Target, a heavy metal-binding domain-containing protein from Pseudomonadota: MNIITADTLPNNMRIKEIHGIIETTYPIEISKKGFIRGLVERNKNEHQEAYDNFVNSAKELGNGNTIYGVKISTAIGSFSNGTYLYITYYGTIATTEIIE

Starting binder, a nanobody (VHH) numbered sequentially along its chain: QVQLVESGGGSVQAGGSLRLSCAASGYTNDNVTLGWFRQAPGKEREGVAALNKRLGETYYADSVKGRFTVSLDNAKNTVYLQMNSLKPEDTALYYCAASHTFLPEDRVFSKYAYWGQGTQVTVSA

Computed backbone of the complex, before any changes:
Amino acid sequence: MNIITADTLPNNMRIKEIHGIIETTYPIEISKKGFIRGLVERNKNEHQEAYDNFVNSAKELGNGNTIYGVKISTAIGSFSNGTYLYITYYGTIATTEIIE
Amino acid sequence: QVQLVESGGGSVQAGGSLRLSCAASGYTNDNVTLGWFRQAPGKEREGVAALNKRLGETYYADSVKGRFTVSLDNAKNTVYLQMNSLKPEDTALYYCAASHTFLPEDRVFSKYAYWGQGTQVTVSA
Repeated sequence: MNIITADTLPNNMRIKEIHGIIETTYPIEISKKGFIRGLVERNKNEHQEAYDNFVNSAKELGNGNTIYGVKISTAIGSFSNGTYLYITYYGTIATTEIIE
Repeated sequence: QVQLVESGGGSVQAGGSLRLSCAASGYTNDNVTLGWFRQAPGKEREGVAALNKRLGETYYADSVKGRFTVSLDNAKNTVYLQMNSLKPEDTALYYCAASHTFLPEDRVFSKYAYWGQGTQVTVSA
């Protein structure tokens, strides 16, 4: 699976088919009532977890070999049971081929 | 490959109870939302209840709050819908569904990727 943040492909690749948008949201718990006492150790690799979730979700979908134009968005959500950081990855999933 | 198999549907008189089960397989990712949907004849499919697998958060349509309970048995990877105080208007084909990602509360019944075949629930007056 090729993961490319650029909006265009390298000159040695071309788009064979565009399959649409893939989007994943990964919630990270920031605080909860009665939770975070003593600052419960947080996974310091939270951004890596969000990225890995995105890549694994794309592989599980199985309809392309490349995601390009990848973007990251973050948002904070407050709910009755706590506060969350949402990390959203999105991009265009496509089938690409190498140009010799 | 994600597969969802519903069971537990049937016929019951109004005021009765049923428990639906959805056996899920093929998950490698716990960052998904699991949902129950229903479709009555001549109506659009509607969300009933949902559960975020990783966070354990539950959500309900207003029409079923206090009567229905969604739960997950992690060991069996099985989602349940306990339906109590059933009414004739609960008669529908019930579907288990799974998202490919976490779904926030404001869209918890949107964009489900995987669907079961459905199980019929019929509630007699």

The target site comprised strand residues E23 to I28, F79, Y84 and Y86, loop residue N81, and a helical surface including E46, N53, S57 and E60. All structures, and all gains, losses and neutral effects reported here, were computational estimates rather than measurements. The starting binder served as the initial running best.

Versus the running best, the mutant N29D/E57I/E105D/Y114P was predicted to bind worse. Binder N29 in CDR1 had hydrogen-bonded to target N53 and S57, whereas the other replaced residues made little or no contact. Aspartate may have been unwelcome near target E60, but no reliable complex was obtained to test this.

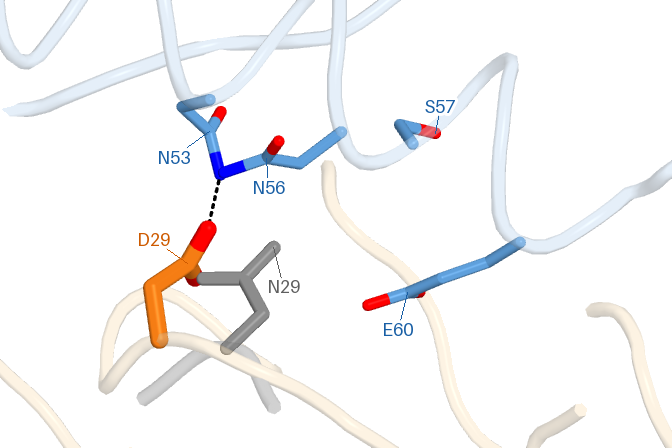
N29D is shown with target N53, N56, S57 and E60, with the old side chain gray, the new one orange and target residues blue. Each close-up shows one of several predicted models, with close polar atoms joined by dashes; the discussion ignores those that don't recur across predictions.

As a variant of the running best, N29K/R54G/L55V/T101Q was predicted to be a far weaker binder. Its placement was uncertain. In CDR2, R54 and L55 had lain against target Y26, P27 and Y84, and in CDR3, T101 had bonded to the target T25 backbone, so all three loops were disturbed together.

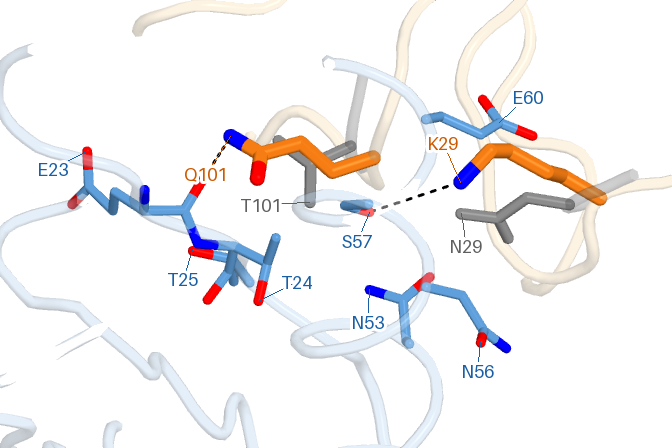
T101Q and N29K are shown with target E23 to T25, N53 and S57.

When edited by N29A/N31P/R54M/L55G, the binder was expected to bind much less strongly. Binder N31 had hydrogen-bonded to target N53 and the T25 backbone, which a proline side chain cannot do, and glycine left nothing to cover target P27 and Y84. Without a dependable model, these explanations remained inferences.

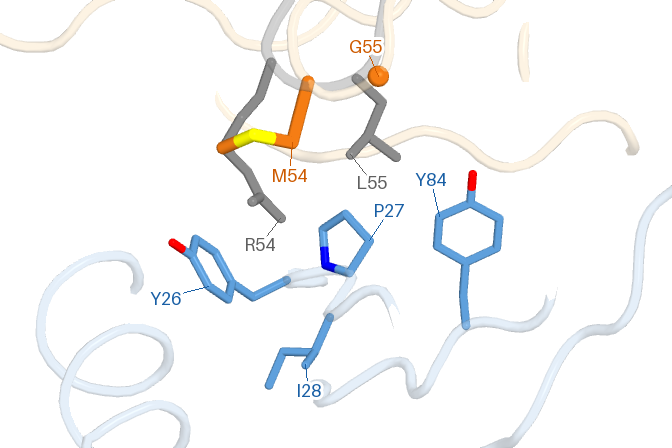
R54M and L55G, laid onto the earlier pose, are shown with target Y26, P27, I28 and Y84.

Versus the running best, T28P/L55M/R107H/Y114R was predicted to bind about equally well. The longer M55 kept target P27 and Y84 and also reached F79, Y86 and, through its backbone, N81. Binder P28 met target N56, and R114 and R54 formed salt bridges with target E60 and E46, respectively. The added contacts did not explain the unchanged outcome, and the mutant was not retained.

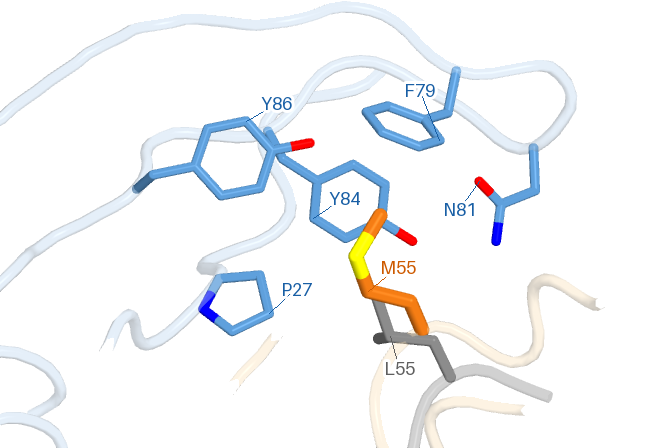
L55M is shown with target P27, F79, N81, Y84 and Y86.

T101N/R107E was modelled as a roughly equally effective binder and was not kept. N101 still rested on target T24 but exchanged the T25 backbone bond for one to N53. Binder N31 lost its own bond to N53, while H100 gained one to the target S57 backbone, suggesting an even trade. Position 107 stayed clear of the target.

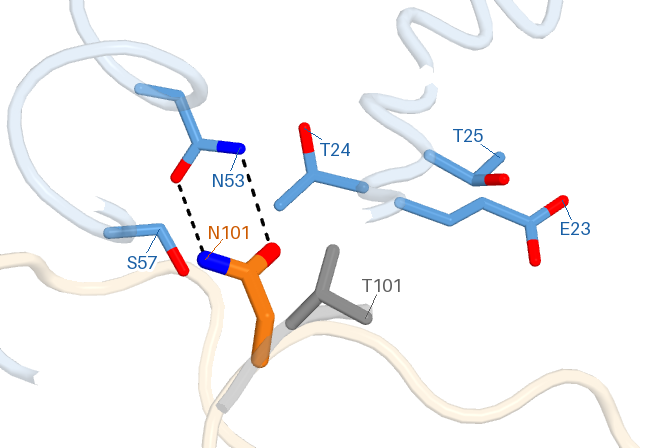
T101N is shown with target T24, T25, N53 and S57.

With R54W/L55I/T101S/F102N, the binder was expected to bind much less strongly. No trustworthy pose emerged. Binder F102 had covered target T25, P27 and Y86, a largely nonpolar patch presumably ill suited to asparagine, and tryptophan may not have reproduced the bond from R54 to the target P27 backbone.

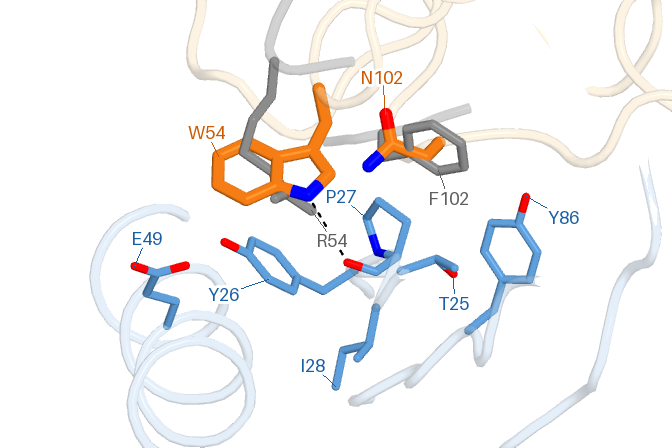
R54W and F102N are shown with target T25, Y26, P27 and Y86.

Versus the running best, L55I/E57I/P104F/A113N was predicted to bind better. I55 preserved the packing on target P27 and Y84, adding F79 and a backbone bond to N81. I57 replaced a peripheral glutamate and lay against target F79. In CDR3, two previously unengaged positions joined in, F104 on target T25 and Y86 and N113 on L61. Broader nonpolar coverage probably helped, although no substitution was isolated. This mutant became the running best.

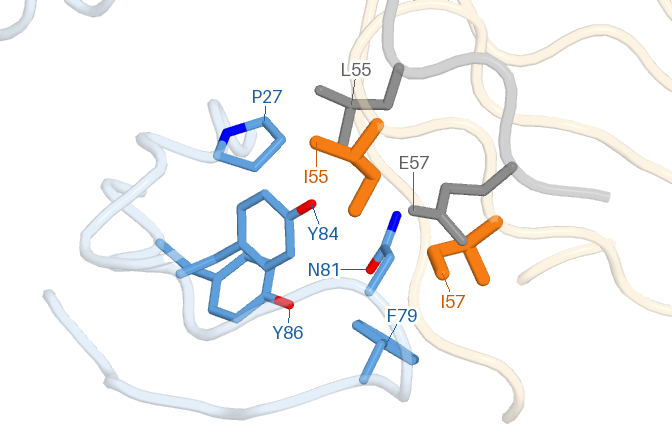
L55I and E57I are shown with target P27, F79, N81 and Y84.

N29T/Y114D was predicted to be a weaker binder than the running best. T29 hydrogen-bonded to target N53, which N29 had only grazed in this background. D114 lost the tyrosine's slight contact with target E60, and repulsion between the carboxylates may have outweighed the new bond.

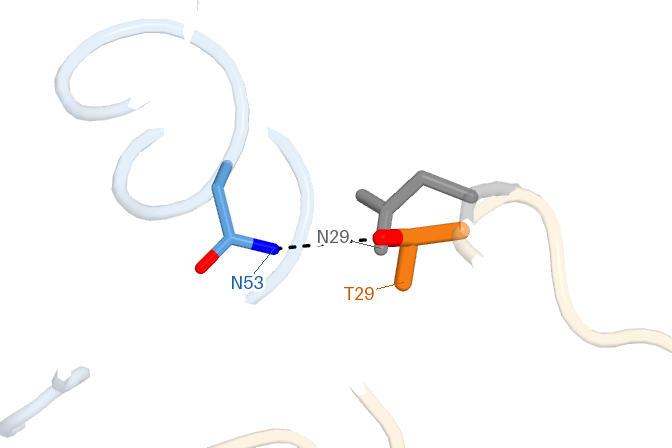
N29T is shown with target N53.

When edited by L34F/R107F, the binder was expected to bind more strongly, and both substitutions were carried forward. Neither phenylalanine consistently touched the target. The salt bridge from R107 to target E23 disappeared, as did a backbone bond from binder H100 to target S57. The contacts therefore did not explain the gain, which might have reflected loop conformation.

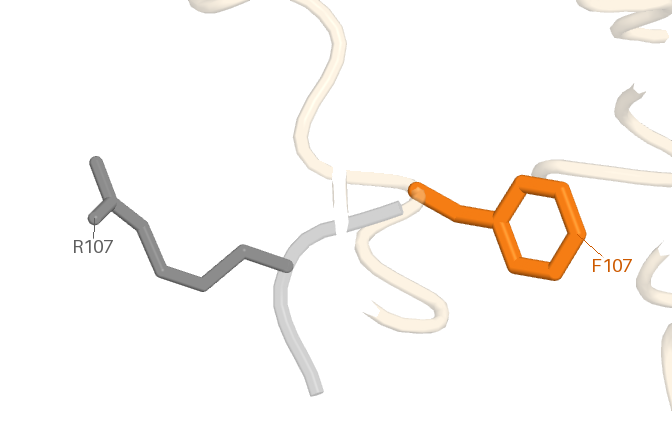
R107F is shown with the old binder laid onto the new pose and no target residue close enough to draw.

Versus the running best, N52Y/I55S/Y59W/F104Y was predicted to bind far worse. Serine removed nonpolar bulk from target P27, F79 and Y84, while the binder rings that had met target F79 (Y59) and Y86 (F104) were enlarged. The complex could not be placed reliably, leaving the cause unresolved.

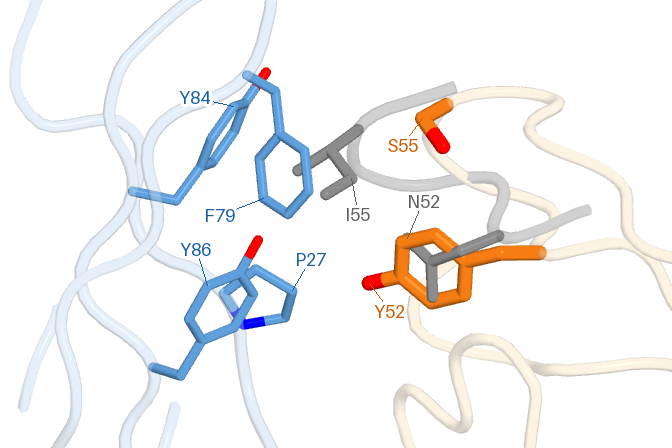
I55S and N52Y are shown with target P27, F79, Y84 and Y86.

As a variant of the running best, N52Y/I55L/F104P/N113A was a weaker binder in the model. Y52 settled onto target P27 and P104 still touched Y86, but L55 gave up F79 and N81, and A113 gave up L61. Despite some gains elsewhere, binder R54, H100 and T101 lost contacts with target P27, E60 and T24, respectively, suggesting a less snug fit.

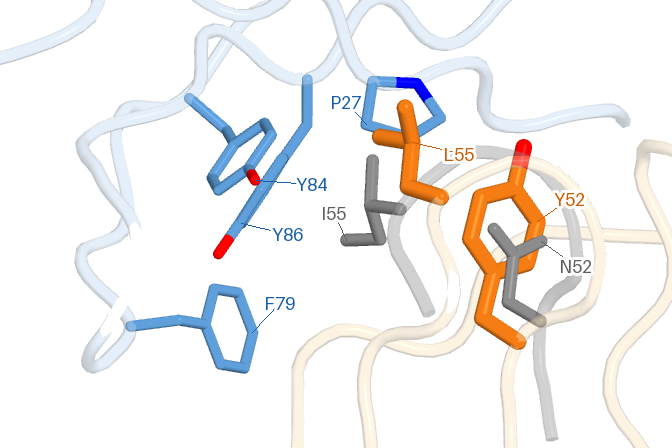
I55L and N52Y are shown with target P27, F79, Y84 and Y86.

With N29S/I55L/G56D/F104P, the binder was expected to bind much less strongly. L55 again lacked target F79 and N81, and P104 left Y86 and merely brushed F79. S29 bonded to target N53 as binder N31 lost that bond, and D56 made no lasting contact. Thinner coverage of the aromatic patch was a plausible cause.

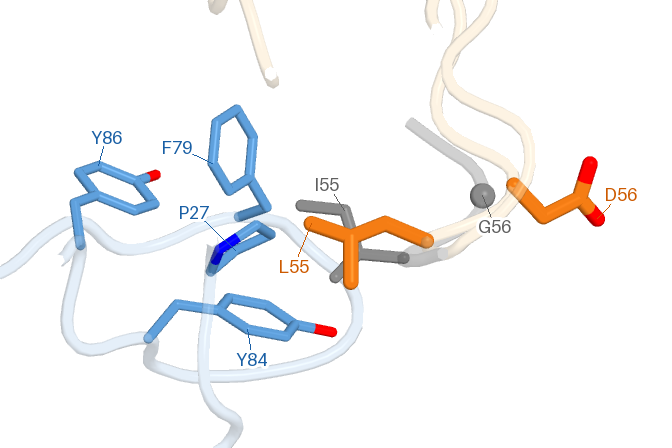
I55L and G56D are shown with target P27, F79, Y84 and Y86.

Versus the running best, H100K/F102L was predicted to bind about equally well. K100 replaced a hydrogen bond to target E60 with a salt bridge and added a backbone bond to N53. L102 kept the main-chain pairing with target T25 and the packing on T25, P27 and Y86, but fell short of F79. Gain and loss may have cancelled, and neither substitution was adopted.

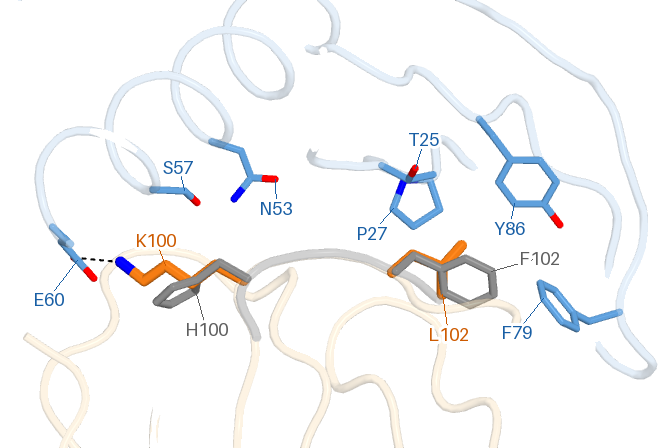
F102L and H100K are shown with target T25, P27, N53, E60, F79 and Y86.

N31S/R54L/I55H/F102L was computed to be a far weaker binder. S31 lost the bonds to target T25 and N53, and L102 lost its T25 pairing. L54 could not replace the arginine's hydrogen bonds to target Y26 and P27 or its salt bridge to E46, and shifted toward Y84 and N81. H55 left target P27 and bonded to N81 and Y86, apparently insufficient compensation for the lost polar anchors.

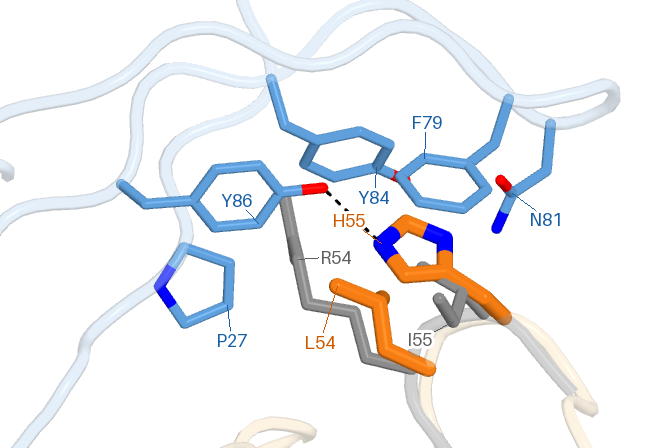
I55H and R54L, with the old binder laid onto the new pose, are shown with target P27, F79, N81, Y84 and Y86.

When edited by G26Q/N31T/Y59N/F104W, the binder was expected to bind much less strongly. The substitutions removed the N31 amide that bridged target T25 and N53 and the Y59 ring on target F79, and put a larger ring near target Y86. Any could have contributed, as no credible pose was found.

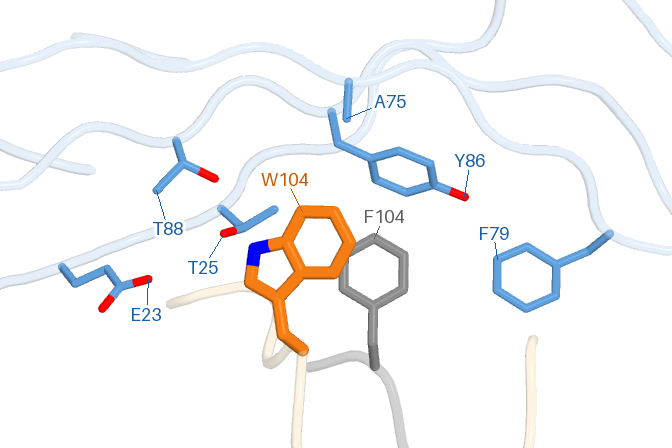
F104W, laid onto the earlier pose, is shown with target E23, T25, F79 and Y86.

Versus the running best, G56D/S99V/T101S/D106P was predicted to bind better and took its place. S101 maintained the threonine's contacts with target T24 and the T25 backbone, D56 only skimmed N81, and V99 and P106 stayed off the target. These contacts did not account for the improvement, though valine and proline might have steadied CDR3.

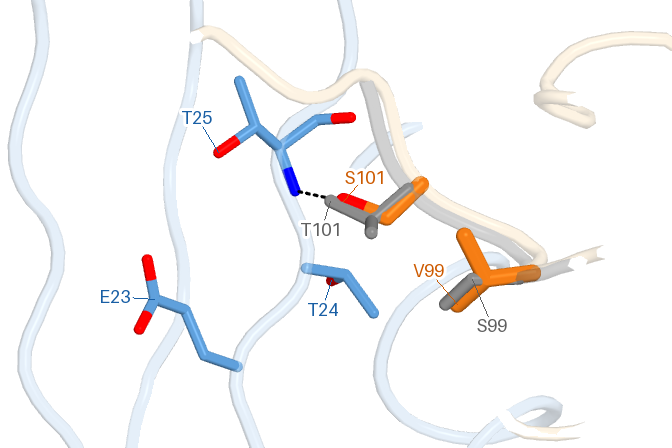
T101S and S99V are shown with target E23, T24 and T25.

R54F/I55V/I57V/F102I was predicted to be a far weaker binder. Both valines kept the isoleucines' contacts, but I102 and binder Y59 lost target F79, and the bond to target N53 passed from binder N31 to N29. F54 lay on target P27 and Y84 without any of the arginine's polar bonds, a likely contributor to the decline.

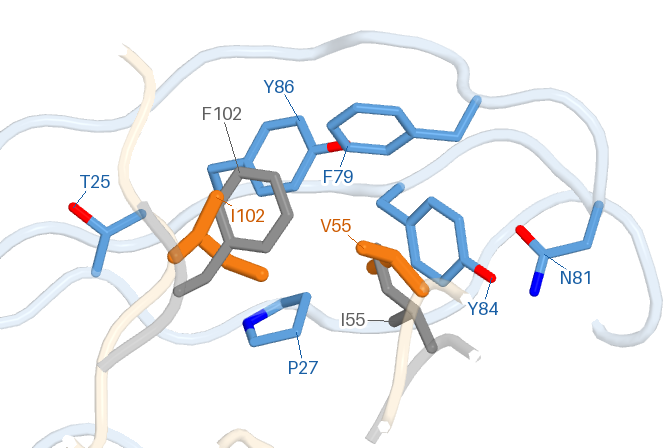
I55V and F102I are shown with target T25, P27, F79, N81, Y84 and Y86.

The overall best design combined L55I/E57I/P104F/A113N, L34F/R107F and G56D/S99V/T101S/D106P. It had a confidently modelled interface and was predicted to bind far better than the starting binder.

Final sequence: QVQLVESGGGSVQAGGSLRLSCAASGYTNDNVTFGWFRQAPGKEREGVAALNKRIDITYYADSVKGRFTVSLDNAKNTVYLQMNSLKPEDTALYYCAAVHSFLFEPFVFSKYNYWGQGTQVTVSA

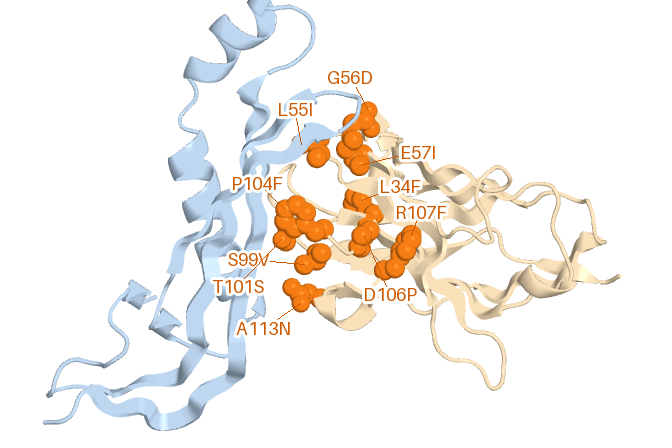
The final complex is shown with the target pale blue, the binder pale orange and side chains differing from the start as orange spheres.

Overall, the predictions favored polar anchoring along the target's T25 to P27 strand, flanked by nonpolar coverage of P27, F79, Y84 and Y86. The anchors were binder N31, bonding to target T25 and N53, arginine at 54, reaching target Y26, P27 and E46, a small hydroxyl residue at 101, and the backbone of 102. Coverage came from isoleucines at 55 and 57, tyrosine at 59 and phenylalanines at 102 and 104. Target E60 accepted hydrogen-bond donors or cations at binder 100 and 114.

The predictions argued against replacing N31, R54 or, once installed, F104, and against glycine or polar residues at 55 or acidic residues near target E60. Mutants altering N29 also consistently fared worse. Because substitutions were always made in groups, these preferences remained inferences.